# Reading the interface between a minibinder and a Pseudomonadota secreted protein

The starting design was a 77-residue minibinder with three helices, the first and third of which lay against a methionine-rich surface of its target, a secreted protein from Pseudomonadota. All structures and binding effects described here were computed rather than measured.

Target sequence: MKKLFLRSISLACLTSATLLASPVIANDKVVEQIDLGLELYQQGDYGAAITELEFAINDIRKMMSAGISETFPDAPSGWTATEASKGDSGAALMGGGSALTRKYTQDDGNGRMEATLMVDNPMVQGMGAMLNNPALIAAQKNMERIRIGREAGILKWVPERGNAEATLLLNGRILMQVKGRNLADPDPVVSLLRAWDLDALREKAAR

Starting design: SIEGLVRTAALYAFMAKRADEPDKKRSLKLGFFDYLNRVREAVAKQPASAFILSLLAQMNRMEVGFKKQIAEEDANQ

Co-folded model of the target and the binder:
């Protein structure tokens, strides 16, 4: 009577062999969002189509911003840099938009620098107007015109506080700025601005 | 022209952010408000490009920030 149902055959040792296909890349996600938006539009679901296309547009904008942020110079010798990121400081005073920034800290001192890029912003227009008025620049205390290659800019140097600010207008469209604090001279700020990959930046902004 | 008014307003804003002396900064902010109003008047009378309207929207937000700074200065006097 004990010989029947010996069906206690344990399941075979399960292997952890799993089917995996989780290639997640940003380009595939954007393509999927565009394709869904197109499908919804063709079905006449316009509200949903707008929502999906807005997600796709936002992701594309992040990829464009990342490309521009790659142009920020590497930290010079004796300095450490953060990743370039969306700047939040003074957003209302900049017209409500954010600028891309990268921060640089002196390894063996108290010096700090912050590099900033702005595109399609009123400060671009203001810088252009300032450069077209050399008498106005000459009248400003601690301010002078500078050139980096063939691009024009302005240097402000306040030696009493160790504050330097160099600003360059690229192709009349891109405002590039390096602010420095606790500096012995303005040279680190100007050198950092010179180290920027202007050709890459022109290419990324030309779209 | 609208573009000239925008450029002049932007110049005042640019100089205001860079001036060191408080009375000078304040005077430049007032110049910005004056020319921003002139831009608004010009845009009300004639078509403006999407680019100009975008710049105007950004300058409207800058005005809020500058007015807040002036109000804080007045409260401390």

On binder helix 1, L11, F14 and M15 covered a hydrophobic patch that included target M127, M130 and L136. In the following loop, binder D20 formed a salt bridge with target K156. On helix 3, binder L55, Q58, M59 and M62 gathered around target P122.

Each step modified the best design so far, called the reference, and was compared with it. Only substitutions from steps that beat the reference were carried forward.

## Helix 1 and the face of helix 3

Step 1 applied A10F, and binding was predicted to weaken greatly. Binder A10, in helix 1, had rested against target Q125. With phenylalanine there, the binder could not be placed reliably, so the new contacts were unknown. The rigid ring may have been too bulky for that space.

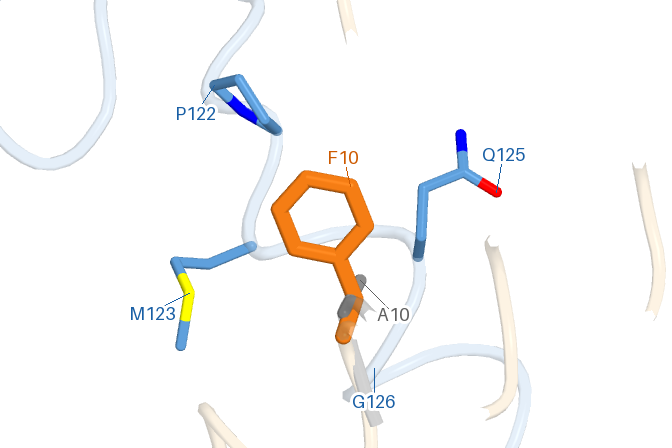
A10F near target P122, M123, Q125 and G126, with the old side chain in gray, the new one in orange and target residues in blue. Dashes in these pictures mark polar contacts in a single prediction; some don't hold up in repeat predictions, and the text doesn't count them.

Owing to R18M in step 2, the modelled complex strengthened. Binder R18, at the end of helix 1, had formed a salt bridge with target E165. Methionine gave that up but still lay against E165, kept the backbone hydrogen bond to target K156, and added packing with target M143 and K156. A flexible nonpolar chain apparently offered more here than the charge pair. R18M was carried forward.

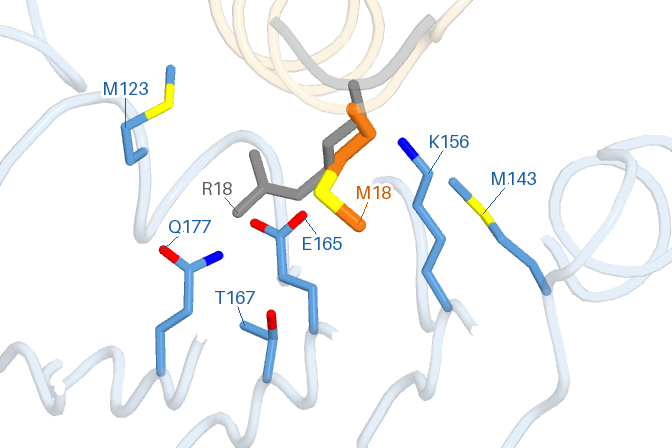
R18M with target M143, K156 and E165 among its neighbors.

The binder bearing Q58F, in step 3, was expected to hold the target less well than the reference. In helix 3, binder Q58 had made a hydrogen bond to the backbone of target D120. The ring contacted target G95, D120 and P122 but could not supply that bond, which may explain the loss.

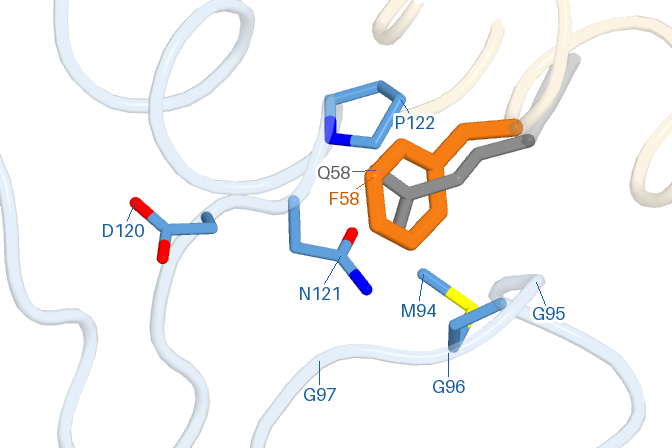
Q58F beside target G95, D120 and P122.

## Helix 2 and the loop before it

Step 4 introduced K24E, and predicted binding held about level. Binder K24, in helix 2, had donated a hydrogen bond to target Q140, which glutamate only grazed. Binder K17 also came near the like-charged target K179. Neither change seemed to matter much, and the reference stood.

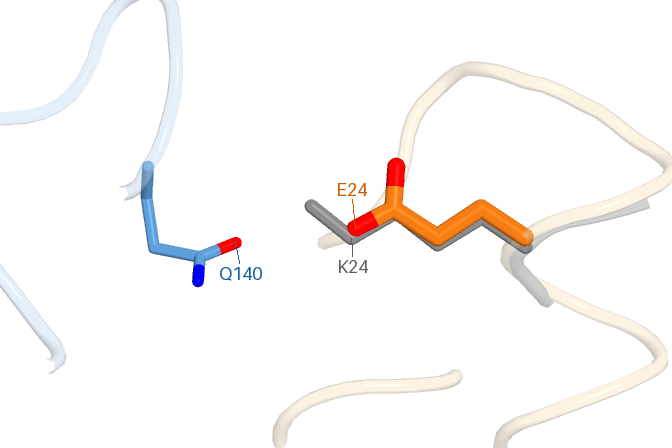
K24E next to target Q140.

For K24T in step 5, computed affinity was essentially unaltered. Threonine lost the bond to target Q140 and made no lasting contact in its place, suggesting that the bond had contributed little. The reference kept K24.

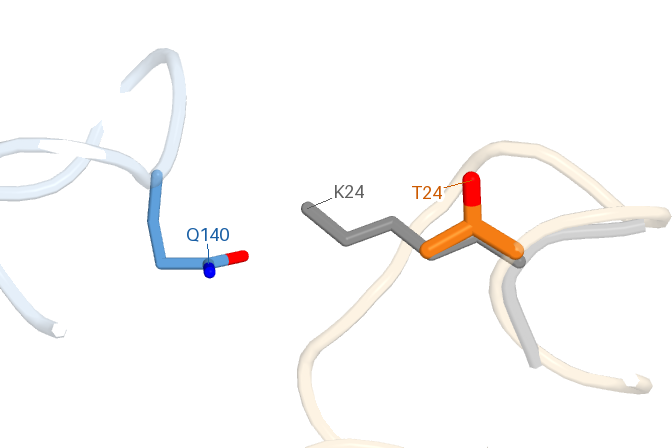
K24T shown with target Q140.

When A19V was applied in step 6, binding was predicted to strengthen. Alanine in this binder loop had brushed target K156, whereas valine lightly touched target Q140 and M143. Binder M18 stopped packing against target K156, and binder K24 lost its bond to target Q140. These contacts did not explain the gain. A19V joined R18M in the reference.

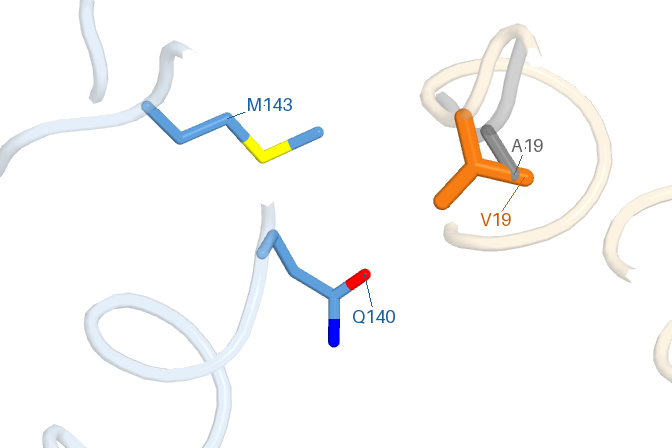
A19V near target Q140 and M143.

## Across helices 1 and 3

With F14S, D20E and R61F together in step 7, the modelled complex weakened. Binder F14 had covered target M123, G126, M127 and M130, but serine reached only M123 and G126. In the loop, binder E20 kept the salt bridge to target K156 and added one to target R161. On helix 3, binder F61 lay against target G95 and G96, without arginine's hydrogen bond to the G95 backbone. Lost hydrophobic cover at position 14 was a plausible cause, though the effects could not be separated.

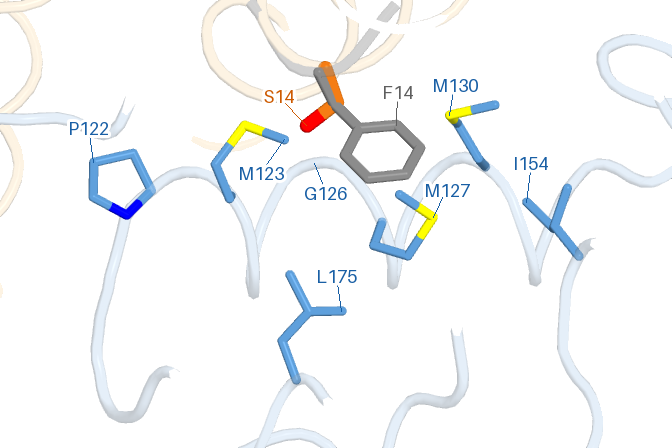
F14S facing target M123, G126, M127 and M130.

The binder carrying L55Y, in step 8, was expected to stick far less well than the reference. Tyrosine on helix 3 kept leucine's contacts with target N121, P122 and Q125 and also reached D120. However, binder Q58 lost its packing against target G95, as did binder M62 against target M94. The larger side chain may have disturbed the seating of the helix.

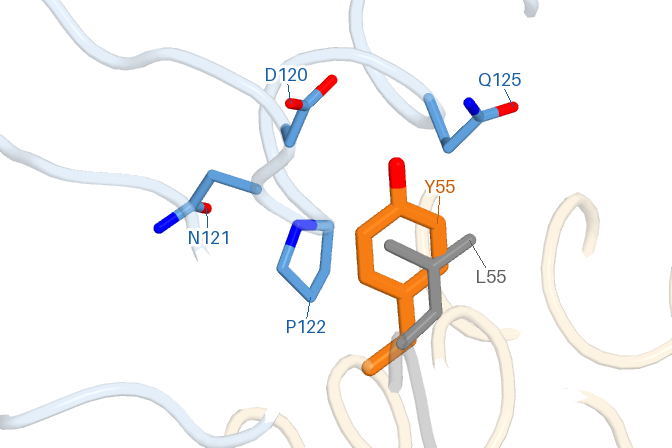
L55Y alongside target D120, N121, P122 and Q125.

Step 9 combined E3D, A10L and Q58F, and predicted binding improved. Binder position 3, in helix 1, made no lasting contact before or after. Binder L10 met target Q125, as alanine had. Binder F58 lost glutamine's bond to target D120 but added target M123 to its contacts with G95 and P122. Elsewhere, binder A13, F14 and K17 gained packing against target M123, M94 and L93, respectively, while binder M18 left target M143 and E165.

Q58F alone had been unfavorable in an earlier reference, so its value may have depended on its surroundings. No single substitution could be credited, and all three were carried forward.

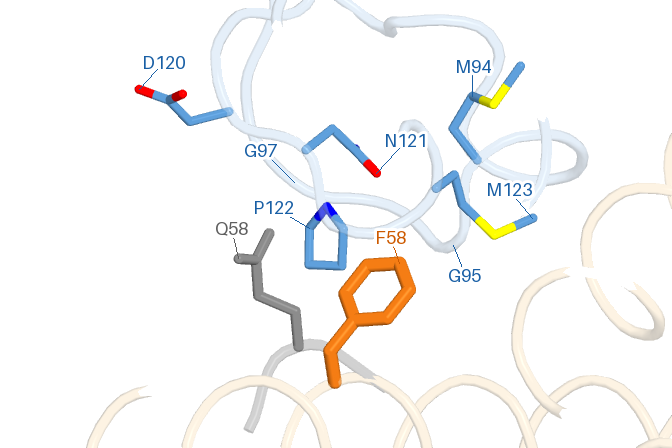
Q58F among target M94, G95, P122 and M123.

For F58I in step 10, computed affinity was severely compromised. Isoleucine retained target P122 but lost G95 and M123, and binder F14 lost touch with target I154. In this reference, the reach and flat face of the ring seemed to matter more than hydrophobicity alone.

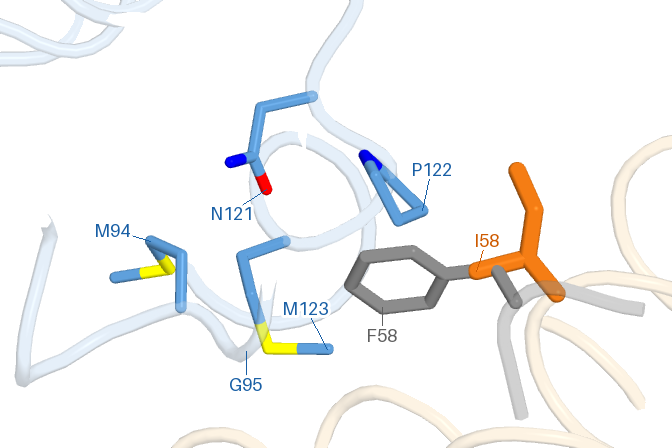
F58I near target G95, P122 and M123.

## Around the target's methionine patch

When F14I, D20K and F58Y were applied in step 11, binding was predicted to weaken sharply. No dependable bound arrangement emerged. The substitutions removed the binder's ring from among target M94, M123, M127 and M130, put a positive charge where aspartate had paired with target K156, and added a hydroxyl to the ring that had faced target P122. Any of these could have contributed.

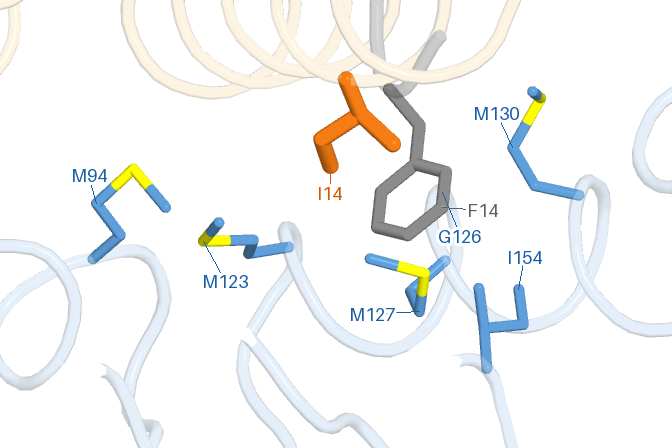
F14I amid target M94, M123, M127, M130 and I154.

Owing to A13T, F14L and F51I in step 12, the modelled complex became much weaker. Binder T13 still met target M123. Binder L14 kept target M123, G126, M127 and M130 but no longer reached M94 or I154. On helix 3, binder I51 lost phenylalanine's faint contact with target Q125. Leucine may have underfilled the patch, although either companion substitution could also have been responsible.

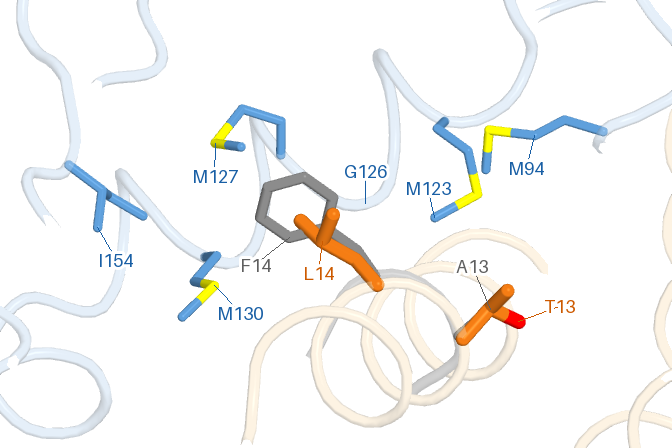
F14L and A13T with target M94, M123, M127, M130 and I154.

The binder bearing L11D, A13M and F14N, in step 13, was expected to bind far worse than the reference. Its position on the target was too uncertain to give contacts. Binder L11 had lain against target A129, M130 and L136, so making both it and F14 polar probably spoiled the hydrophobic face of helix 1. The effect of enlarging binder A13 beside target M123 was not isolated.

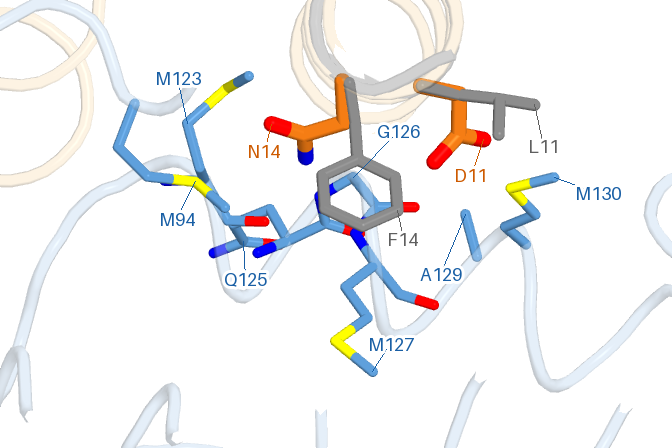
F14N and L11D, with the variant laid onto the earlier design's pose, near target M123, M127, A129 and M130.

## Facing target Q140 and M123

Step 14 tested K24E in the newer reference, and predicted binding again held about level. Binder K24 had only skimmed target A139 and Q140. Glutamate formed a hydrogen bond to Q140, and binder D20 gained one to target N142. Such peripheral bonds compete with water, which may be why they added little. The substitution was not kept.

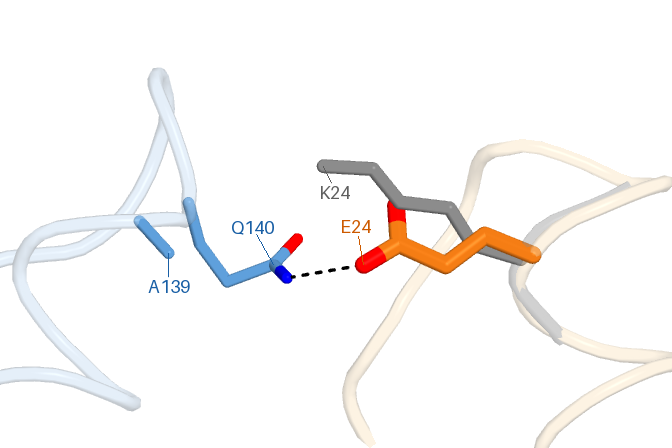
K24E beside target A139 and Q140.

For A13I in step 15, computed affinity fell steeply. Binder A13 had sat against target M123, and isoleucine also reached target M94, but the binder shifted on the target. Binder F14 lost target M94 and I154, and binder L55 lost target P122. The branched side chain probably acted as a wedge.

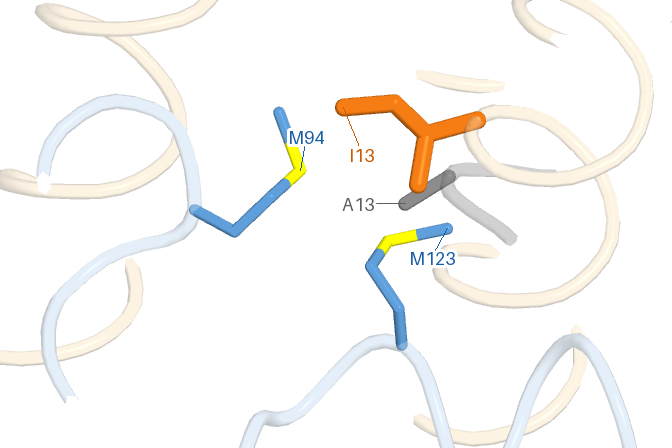
A13I near target M94 and M123, with the old binder laid onto the new pose.

## The whole interface

The best design was the reference from step 9, carrying E3D, A10L, R18M, A19V and Q58F. It was predicted to bind far better than the start, with a confidently modelled interface.

Final design: SIDGLVRTALLYAFMAKMVDEPDKKRSLKLGFFDYLNRVREAVAKQPASAFILSLLAFMNRMEVGFKKQIAEEDANQ

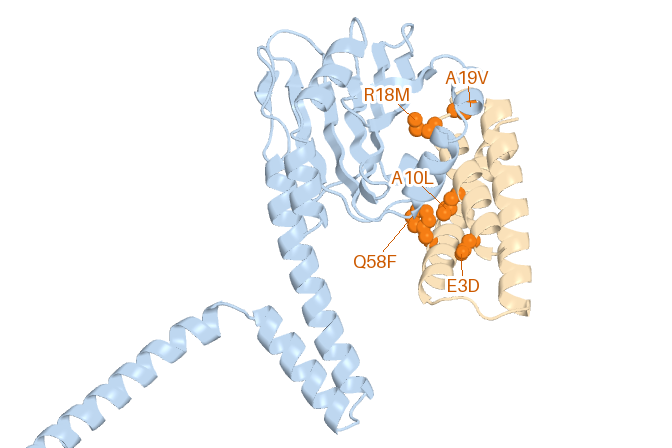
The final complex, with the target pale blue, the binder pale orange and side chains that differ from the start as orange spheres.

The predictions favored a hydrophobic helix 1, with binder L11, F14 and M15 covering the target's methionine patch. Every variant that replaced F14 fared worse, though none changed it alone. On helix 3, they favored binder L55 and, in the final context, F58 against target P122, with binder M62 packing nearby. Around the binder's loop, methionine at 18 and valine at 19 each helped, and the acidic D20 remained paired with target K156. Binder position 24 tolerated lysine, glutamate and threonine.

The predictions argued against making the hydrophobic face polar, and against extra bulk in tight places. Binder position 13 preferred alanine to isoleucine, position 55 preferred leucine to tyrosine, and position 10 accepted leucine in combination but not phenylalanine alone. A side chain's new contacts were worth little when its neighbors lost theirs.